A nanobody against a Mesorhizobium DnaA C-terminal domain-containing protein

Target sequence: MKRVAEKSRPKRVATTLHAMIKQRGIPEWVRQIVRETCIEYGVPMVRVLGACRRAEVCLARYAAIYRVKHIRRRASAKKIGEWFGRDHTSVFFALARHAEITGRPSLTRYALVSCANPKRRPKPRKIR

Starting nanobody (VHH) sequence: QVQLQESGGGLVQAGSSLRLACAATGSDFTFNLMGWYRQAPGKQRGMVAIISAKGILFYADSVKGRFTISRDNAKNTVYLQMNSLKPEDTATYYCHAKYYPPDPSDPRATAYWGQGTQVTVSS

Computed backbone of the complex, before any changes:
């Protein structure tokens, strides 16, 4: 009976938190920031570091990214992206959105720019 | 002392509407986020809808298109219009507010919760 197709090929298992941390080389100080943020938001760390798009997880991810950039201002958006499994544009979006929500200072020269199409989410653009 | 007071819950038939309100008192600041979480028996508390002070909206997928969140910053009040209610929406609904200090050296936000209001949707 057909668990055989799944057994002859390993089931797609959710990537473990430990595996993501090891593969991405996430430093302990970043892991601690993510852990504290996840406790604050009541969301699992594996989802914040994973691909989850639930709004509450995204809010926690934006906060964690912002806190990392605030602590280590010289860390590039690309490097932070490697830790969070995101590209650098997603990091700029997270930084700008968290700043916008909280009224906290911008940590980059990028801001969210509305598109003419209201269904498209705003994109980060460099400002002077 | 900050207090959040919910109102508007009740027992309704499926397909009905309800409007929840939550008024905040005891703060001298504007909350960055206000919204609603819900918890059914035996389930974890989950986000329903959140709105920022500037009107940025966040919804759980299960309520998109049926629920509308809004806020009145002058009254420190958040509202949840719940249309096309389903039995699956039966839960205790908790008002939630979050304040972020402007200084990012303090990374933690302060979270505030109401006591909850029951919404029961019968078939």

The site on this Mesorhizobium protein is largely helical. It includes the target's acidic E40 and neighbouring Y41, a patch formed by A55, L59 and I101, basic R67, and a stretch running from H98 through T102 to R104 in a loop. The binder approaches with its three complementarity-determining loops, CDR1 to CDR3, and part of its framework. Residues are numbered sequentially along each chain, with no antibody numbering scheme. All structures and binding effects described here are computed, not measured. Each variant is made from, and compared with, the parent sequence, meaning the best design up to that point.

At first pass, Y100G in CDR3 seems to hurt predicted binding badly. The binder's tyrosine hydrogen-bonds to target Y41 and lies against target H98, T102 and R104. Glycine offers only a backbone hydrogen bond to target R104. Removing a side chain that bridges two parts of the site probably costs more than this bond can repay. Tyrosine stays.

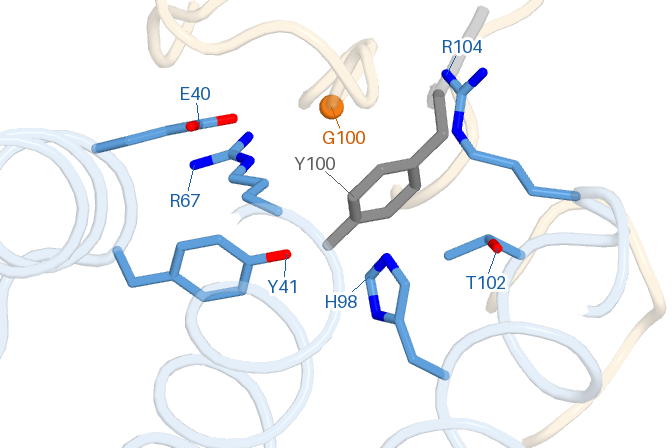
Y100G beside target Y41, H98, T102 and R104, with the old side chain gray, the new one orange and target residues blue. In every panel, a dashed line is a polar contact in that particular model; only those that persist from model to model count as bonds in the text.

For the binder in complex with the target, L33P/S105R/D106S is predicted to reduce affinity sharply. In the parent sequence, L33 of CDR1 rests on target I101, while in CDR3, S105 grazes target H70 and the backbone of D106 hydrogen-bonds to target R104. The variant cannot be placed reliably on the target, so its contacts are unknown. Proline may distort CDR1, and arginine adds positive charge near a basic surface, but no single replacement can be blamed. None is kept.

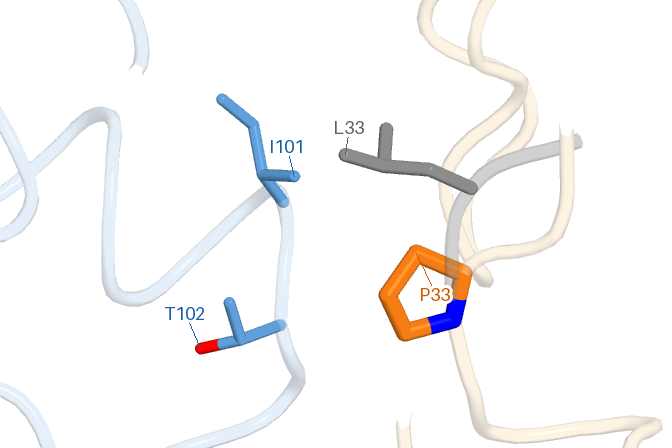
L33P with target I101 and T102.

From what the model says, P107Y in CDR3 likely has little effect on binding. Proline lies against target R67 and hydrogen-bonds to it through the backbone. Tyrosine spreads across target R67, H70 and I71, and the backbone bond goes to target R104 instead. There appears to be room for a ring here, but the broader contact brings no clear advantage, and proline remains.

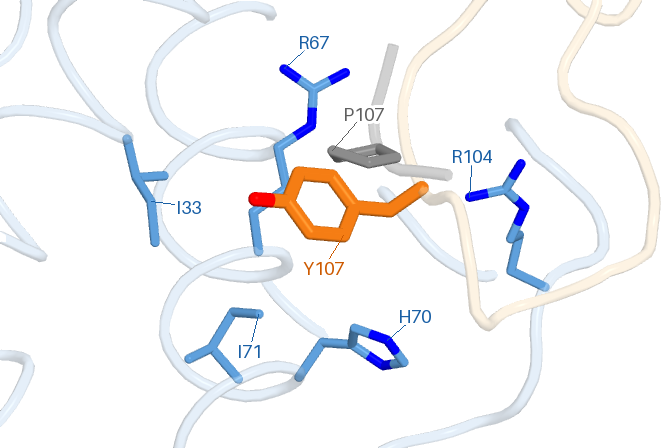
P107Y with target R67, H70, I71 and R104.

With L33Y, the binder is expected to hold the target far less firmly. Leucine makes a nonpolar contact with target I101, whereas the tyrosine variant has no dependable binding geometry. Because this replacement is made alone, it shows that position 33 is sensitive, perhaps because the space suits a branched aliphatic side chain better than a long, rigid phenol. Leucine is retained.

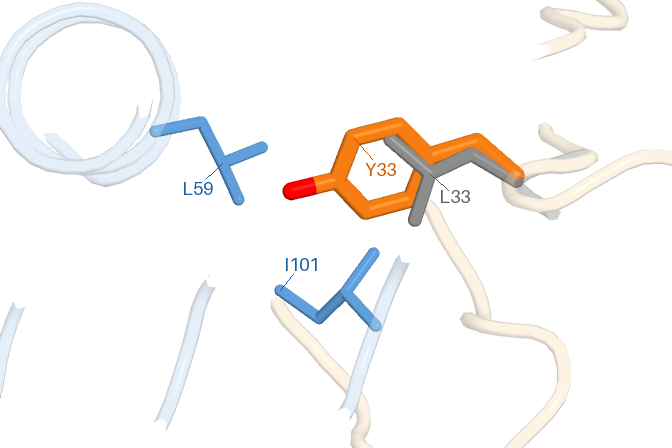
L33Y with target L59 and I101, the variant laid onto the earlier design's pose.

Given Y100Q, predicted binding stays about level. Glutamine preserves the hydrogen bond to target Y41 and the contact with target R104, and adds a hydrogen bond to target E40, but gives up the packing against target H98 and T102. Elsewhere, binder D103 bonds to target H70, while binder N32 loses its packing on target T102. Taken with the glycine result, this suggests that position 100 needs reach and hydrogen-bonding ability more than an aromatic ring. The parent sequence is unchanged.

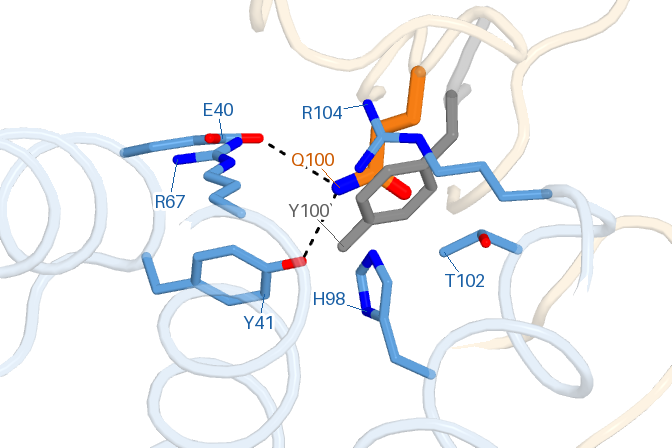
Y100Q with target E40, Y41, H98, T102 and R104.

On first reading, P102D in CDR3 seems to help predicted binding. Neither side chain does much directly: proline brushes target P105, and aspartate brushes target H70. The gains lie elsewhere, as the binder's framework Y37 hydrogen-bonds to the backbone of target Y41 and binder A111 settles against target E40. Releasing the proline's backbone constraint may let the loop seat differently, and a negative charge may suit the basic surroundings. This variant becomes the parent sequence.

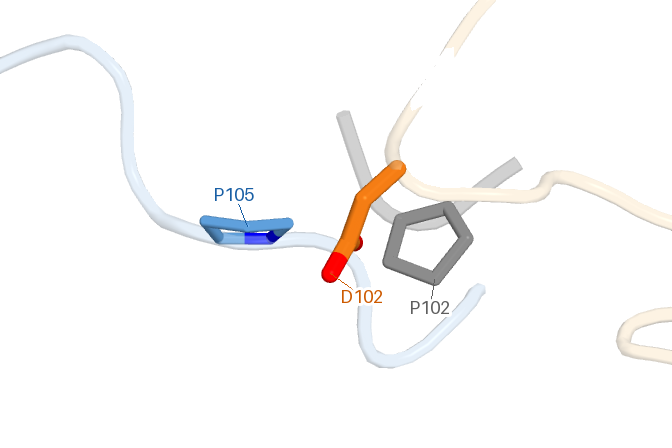
P102D with target P105, the old binder laid onto the new pose.

In the modelled complex, A109G in CDR3 is an affinity-reducing change. Alanine only skims target E40, and glycine makes no lasting contact, yet the whole binder shifts. Binder P107 gains contacts with target R67, H70 and R104, but binder L33 and Y37 lose their hold on target Y41, and binder S52 loses a hydrogen bond to the backbone of target I101. In this background the trade appears unfavorable, and alanine stays.

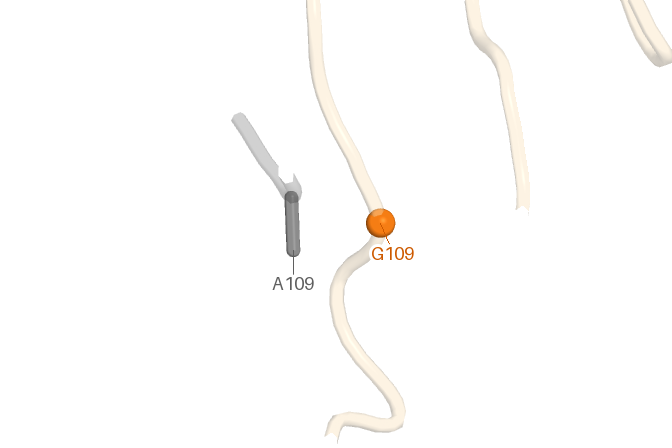
A109G, with no target residue close enough to be drawn.

According to the model, I56L/K98Y/D102S likely diminishes binding a great deal. In CDR2, leucine keeps the isoleucine's contact with target E100 and also touches target I101. In CDR3, tyrosine exchanges the lysine's salt bridge with target E40 for a hydrogen bond and packing against target E40 and Y41, while serine, like aspartate, hardly reaches the target. Binder S52 loses its grip on target I101. These changes do not reveal which replacement is responsible, and all are discarded.

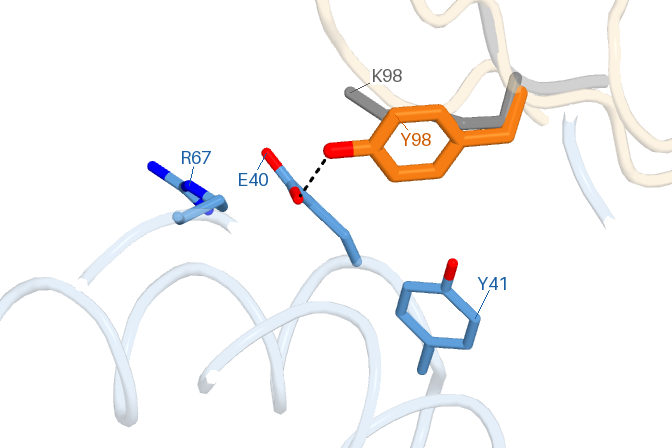
K98Y with target E40, Y41 and R67.

With D106N, the binder is predicted to hold the target less firmly. Aspartate has no persistent contact in the current parent sequence, while the asparagine variant makes a backbone hydrogen bond to target R104. The binder shifts, however, and although its K98 now touches target Y41, its L33 and Y37 come away from that residue. As with A109G, new contacts from CDR3 do not seem to cover the loss. The replacement is not kept.

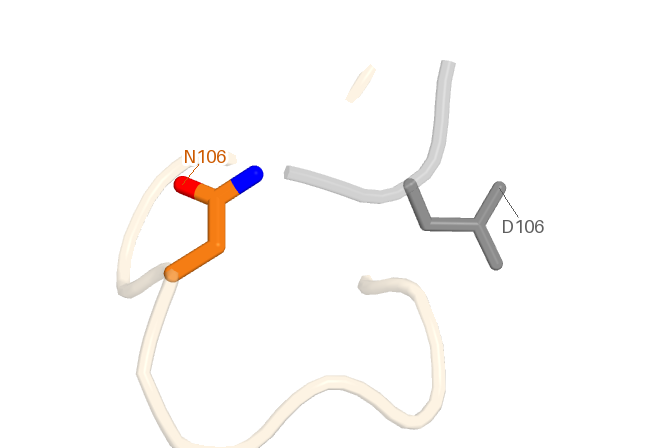
D106N, the old binder laid onto the new pose, with no target residue close enough to be drawn.

Given L57T/D106N/A109G, predicted binding rises. None of the three new residues, in CDR2 or CDR3, contacts the target consistently. The binder moves so that its L33 rests on target T102 and its P107 on target H70 and I71, while its L33 and Y37 again release target Y41. The contacts do not explain why this combination gains when two of its members each lose alone. L57T is not tested separately, so the credit belongs to the set, and all three enter the parent sequence.

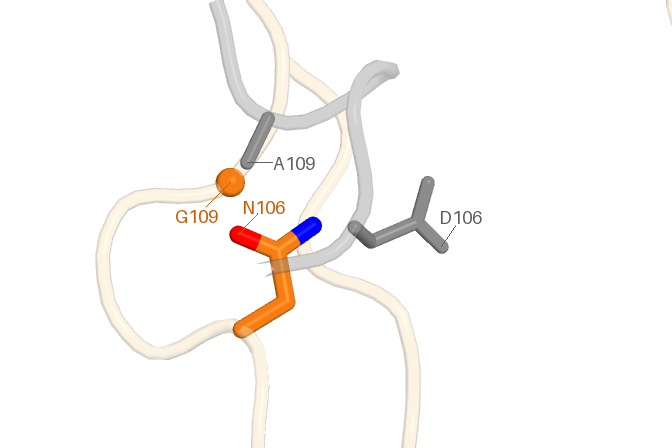
A109G and D106N, with no target residue close enough to be drawn.

At a glance, R108K in CDR3 seems neutral for predicted binding. Both side chains lie against target R67, and both bring a positive charge close to it, so the exchange neither removes the contact nor relieves the likely repulsion. Binder H96 gains a hydrogen bond to target E40 without a clear overall benefit. Arginine remains.

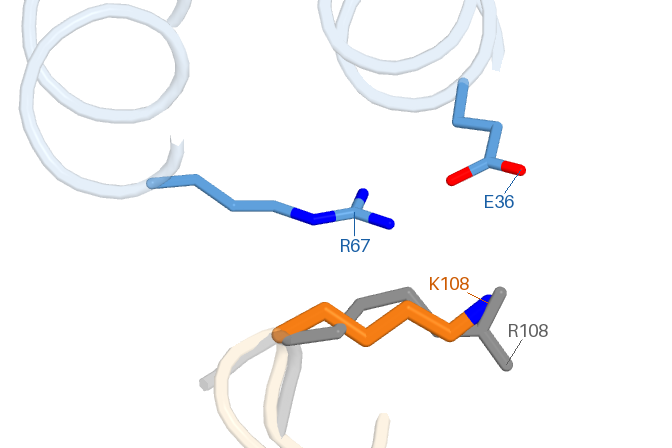
R108K with target E36 and R67.

For the bound nanobody, N32H in CDR1 is computed to be a strongly affinity-reducing change. Asparagine hydrogen-bonds to the backbone of target T102, whereas histidine scarcely touches that residue. A backbone partner is fixed in place, and the larger imidazole probably cannot match the distance and angle of the short amide. A regained bond from binder S52 to the backbone of target I101 does not compensate, and asparagine stays.

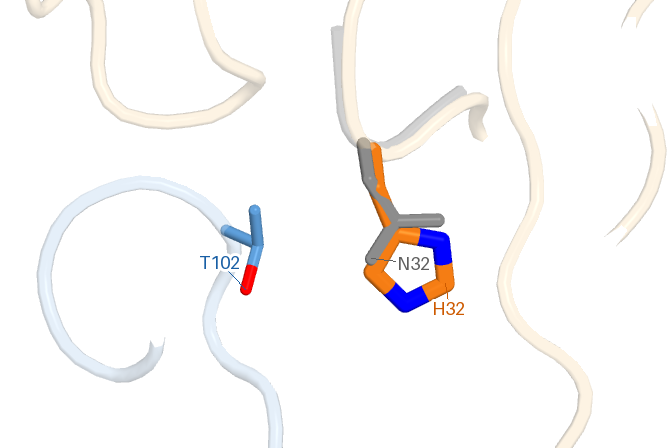
N32H with target T102.

The model indicates that K98I likely enhances binding. Lysine packs against target E40 and forms a salt bridge with it, while isoleucine rests on target Y41. Binder L33 leaves target T102 to return to target Y41, binder Y37 recovers its hydrogen bond to that residue's backbone, and binder I50 meets target L59. A compact nonpolar cluster around the target's tyrosine appears to be worth more than the salt bridge, whose charges must give up favorable contacts with water. K98I joins the parent sequence.

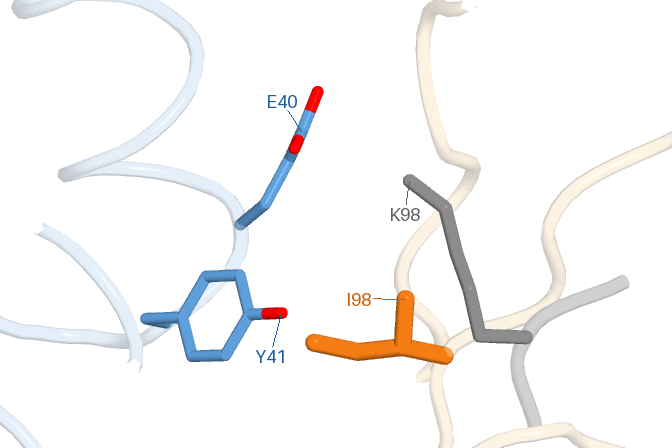
K98I with target E40 and Y41.

With I56L/I98F/R108V, the modelled binder holds the target much less firmly. Leucine still touches target I101, but phenylalanine lies on target E40 instead of Y41. Valine keeps contact with target R67 and adds a backbone bond to it, yet forfeits the salt bridges that arginine now makes with target E36 and E40. Binder L33 also leaves target Y41, and binder F58 leaves target A55. The disturbed cluster and the lost charge pairs are both plausible causes, and the variant is set aside.

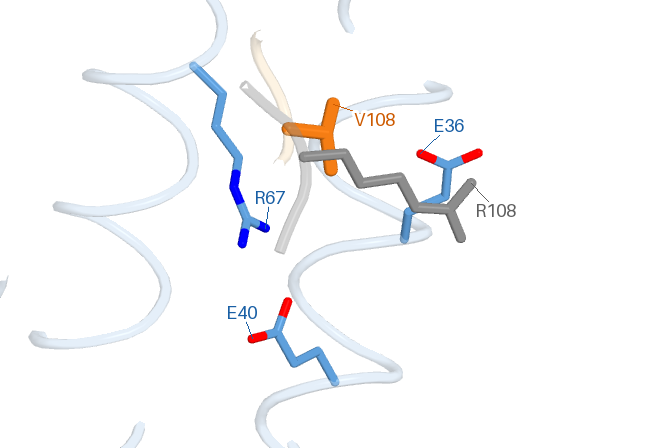
R108V with target E36, E40 and R67.

Given P107K, expected binding stays roughly level. Proline now lies across target R67, H70 and I71. Lysine keeps the contact with target H70 and the backbone hydrogen bond to target R104, but puts a like charge near that arginine. Since tyrosine was also tolerated, side-chain identity seems to matter little here. Proline is retained.

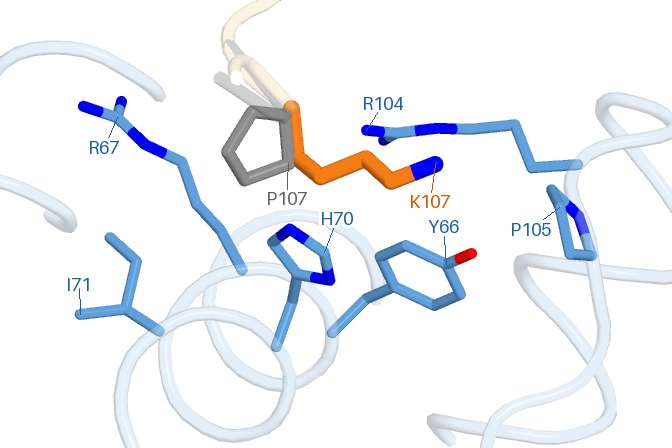
P107K with target R67, H70, I71 and R104.

A quick look at A111S in CDR3 suggests that it is neutral for predicted binding. Alanine and serine both sit against target E40, and the added hydroxyl forms no new hydrogen bond to the target. Either small residue appears to fit, and alanine stays.

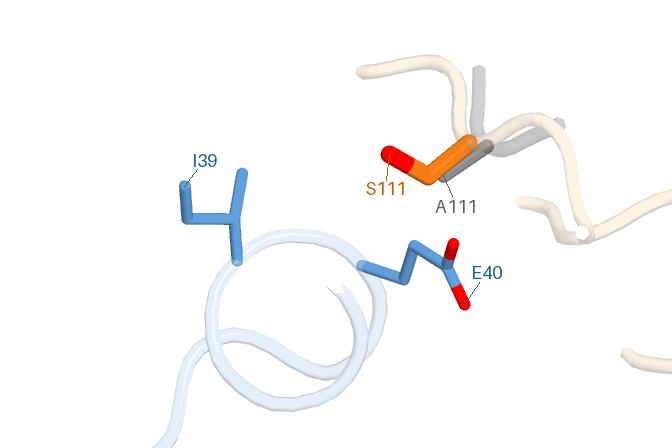
A111S with target I39 and E40.

The best design overall carries L57T/K98I/P102D/D106N/A109G. It is predicted to bind far better than the starting nanobody, and its interface is modelled with confidence.

Final sequence: QVQLQESGGGLVQAGSSLRLACAATGSDFTFNLMGWYRQAPGKQRGMVAIISAKGITFYADSVKGRFTISRDNAKNTVYLQMNSLKPEDTATYYCHAIYYPDDPSNPRGTAYWGQGTQVTVSS

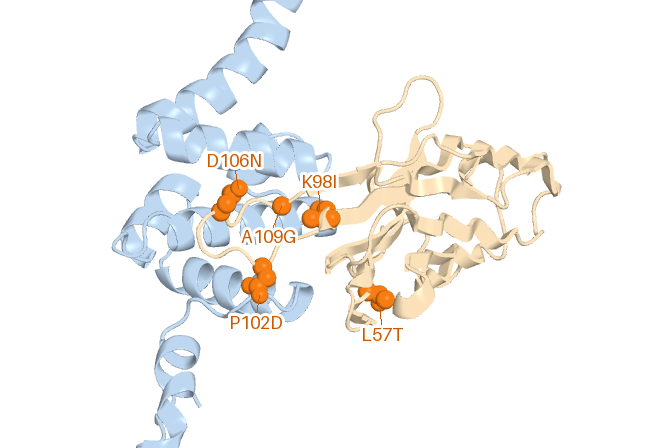
The whole final complex, with the target pale blue, the binder pale orange and side chains that differ from the start as orange spheres.

The predictions favor a binder that surrounds target Y41, with aliphatic side chains at 33 and 98, a hydrogen bond from Y37 to the target backbone, and a long hydrogen-bonding residue, tyrosine or glutamine, at 100. They also favor the short amide of binder N32 against the backbone of target T102. Binder I50, I56 and F58 cover the nonpolar patch of target A55, L59 and I101, and binder R108 pairs with target E36 and E40, although none of these is shown individually to be essential.

Within CDR3, aspartate is preferred to proline at 102, position 107 accepts varied side chains, and 111 accepts alanine or serine. T57, N106 and G109 are favored as a set. The replacements to avoid, on these predictions, are glycine at 100, histidine at 32, tyrosine at 33, and N106 or G109 introduced alone. Aromatic residues at 98 and leucine at 56 are suspect, but they appear only together and alongside other replacements, so their separate effects remain unknown.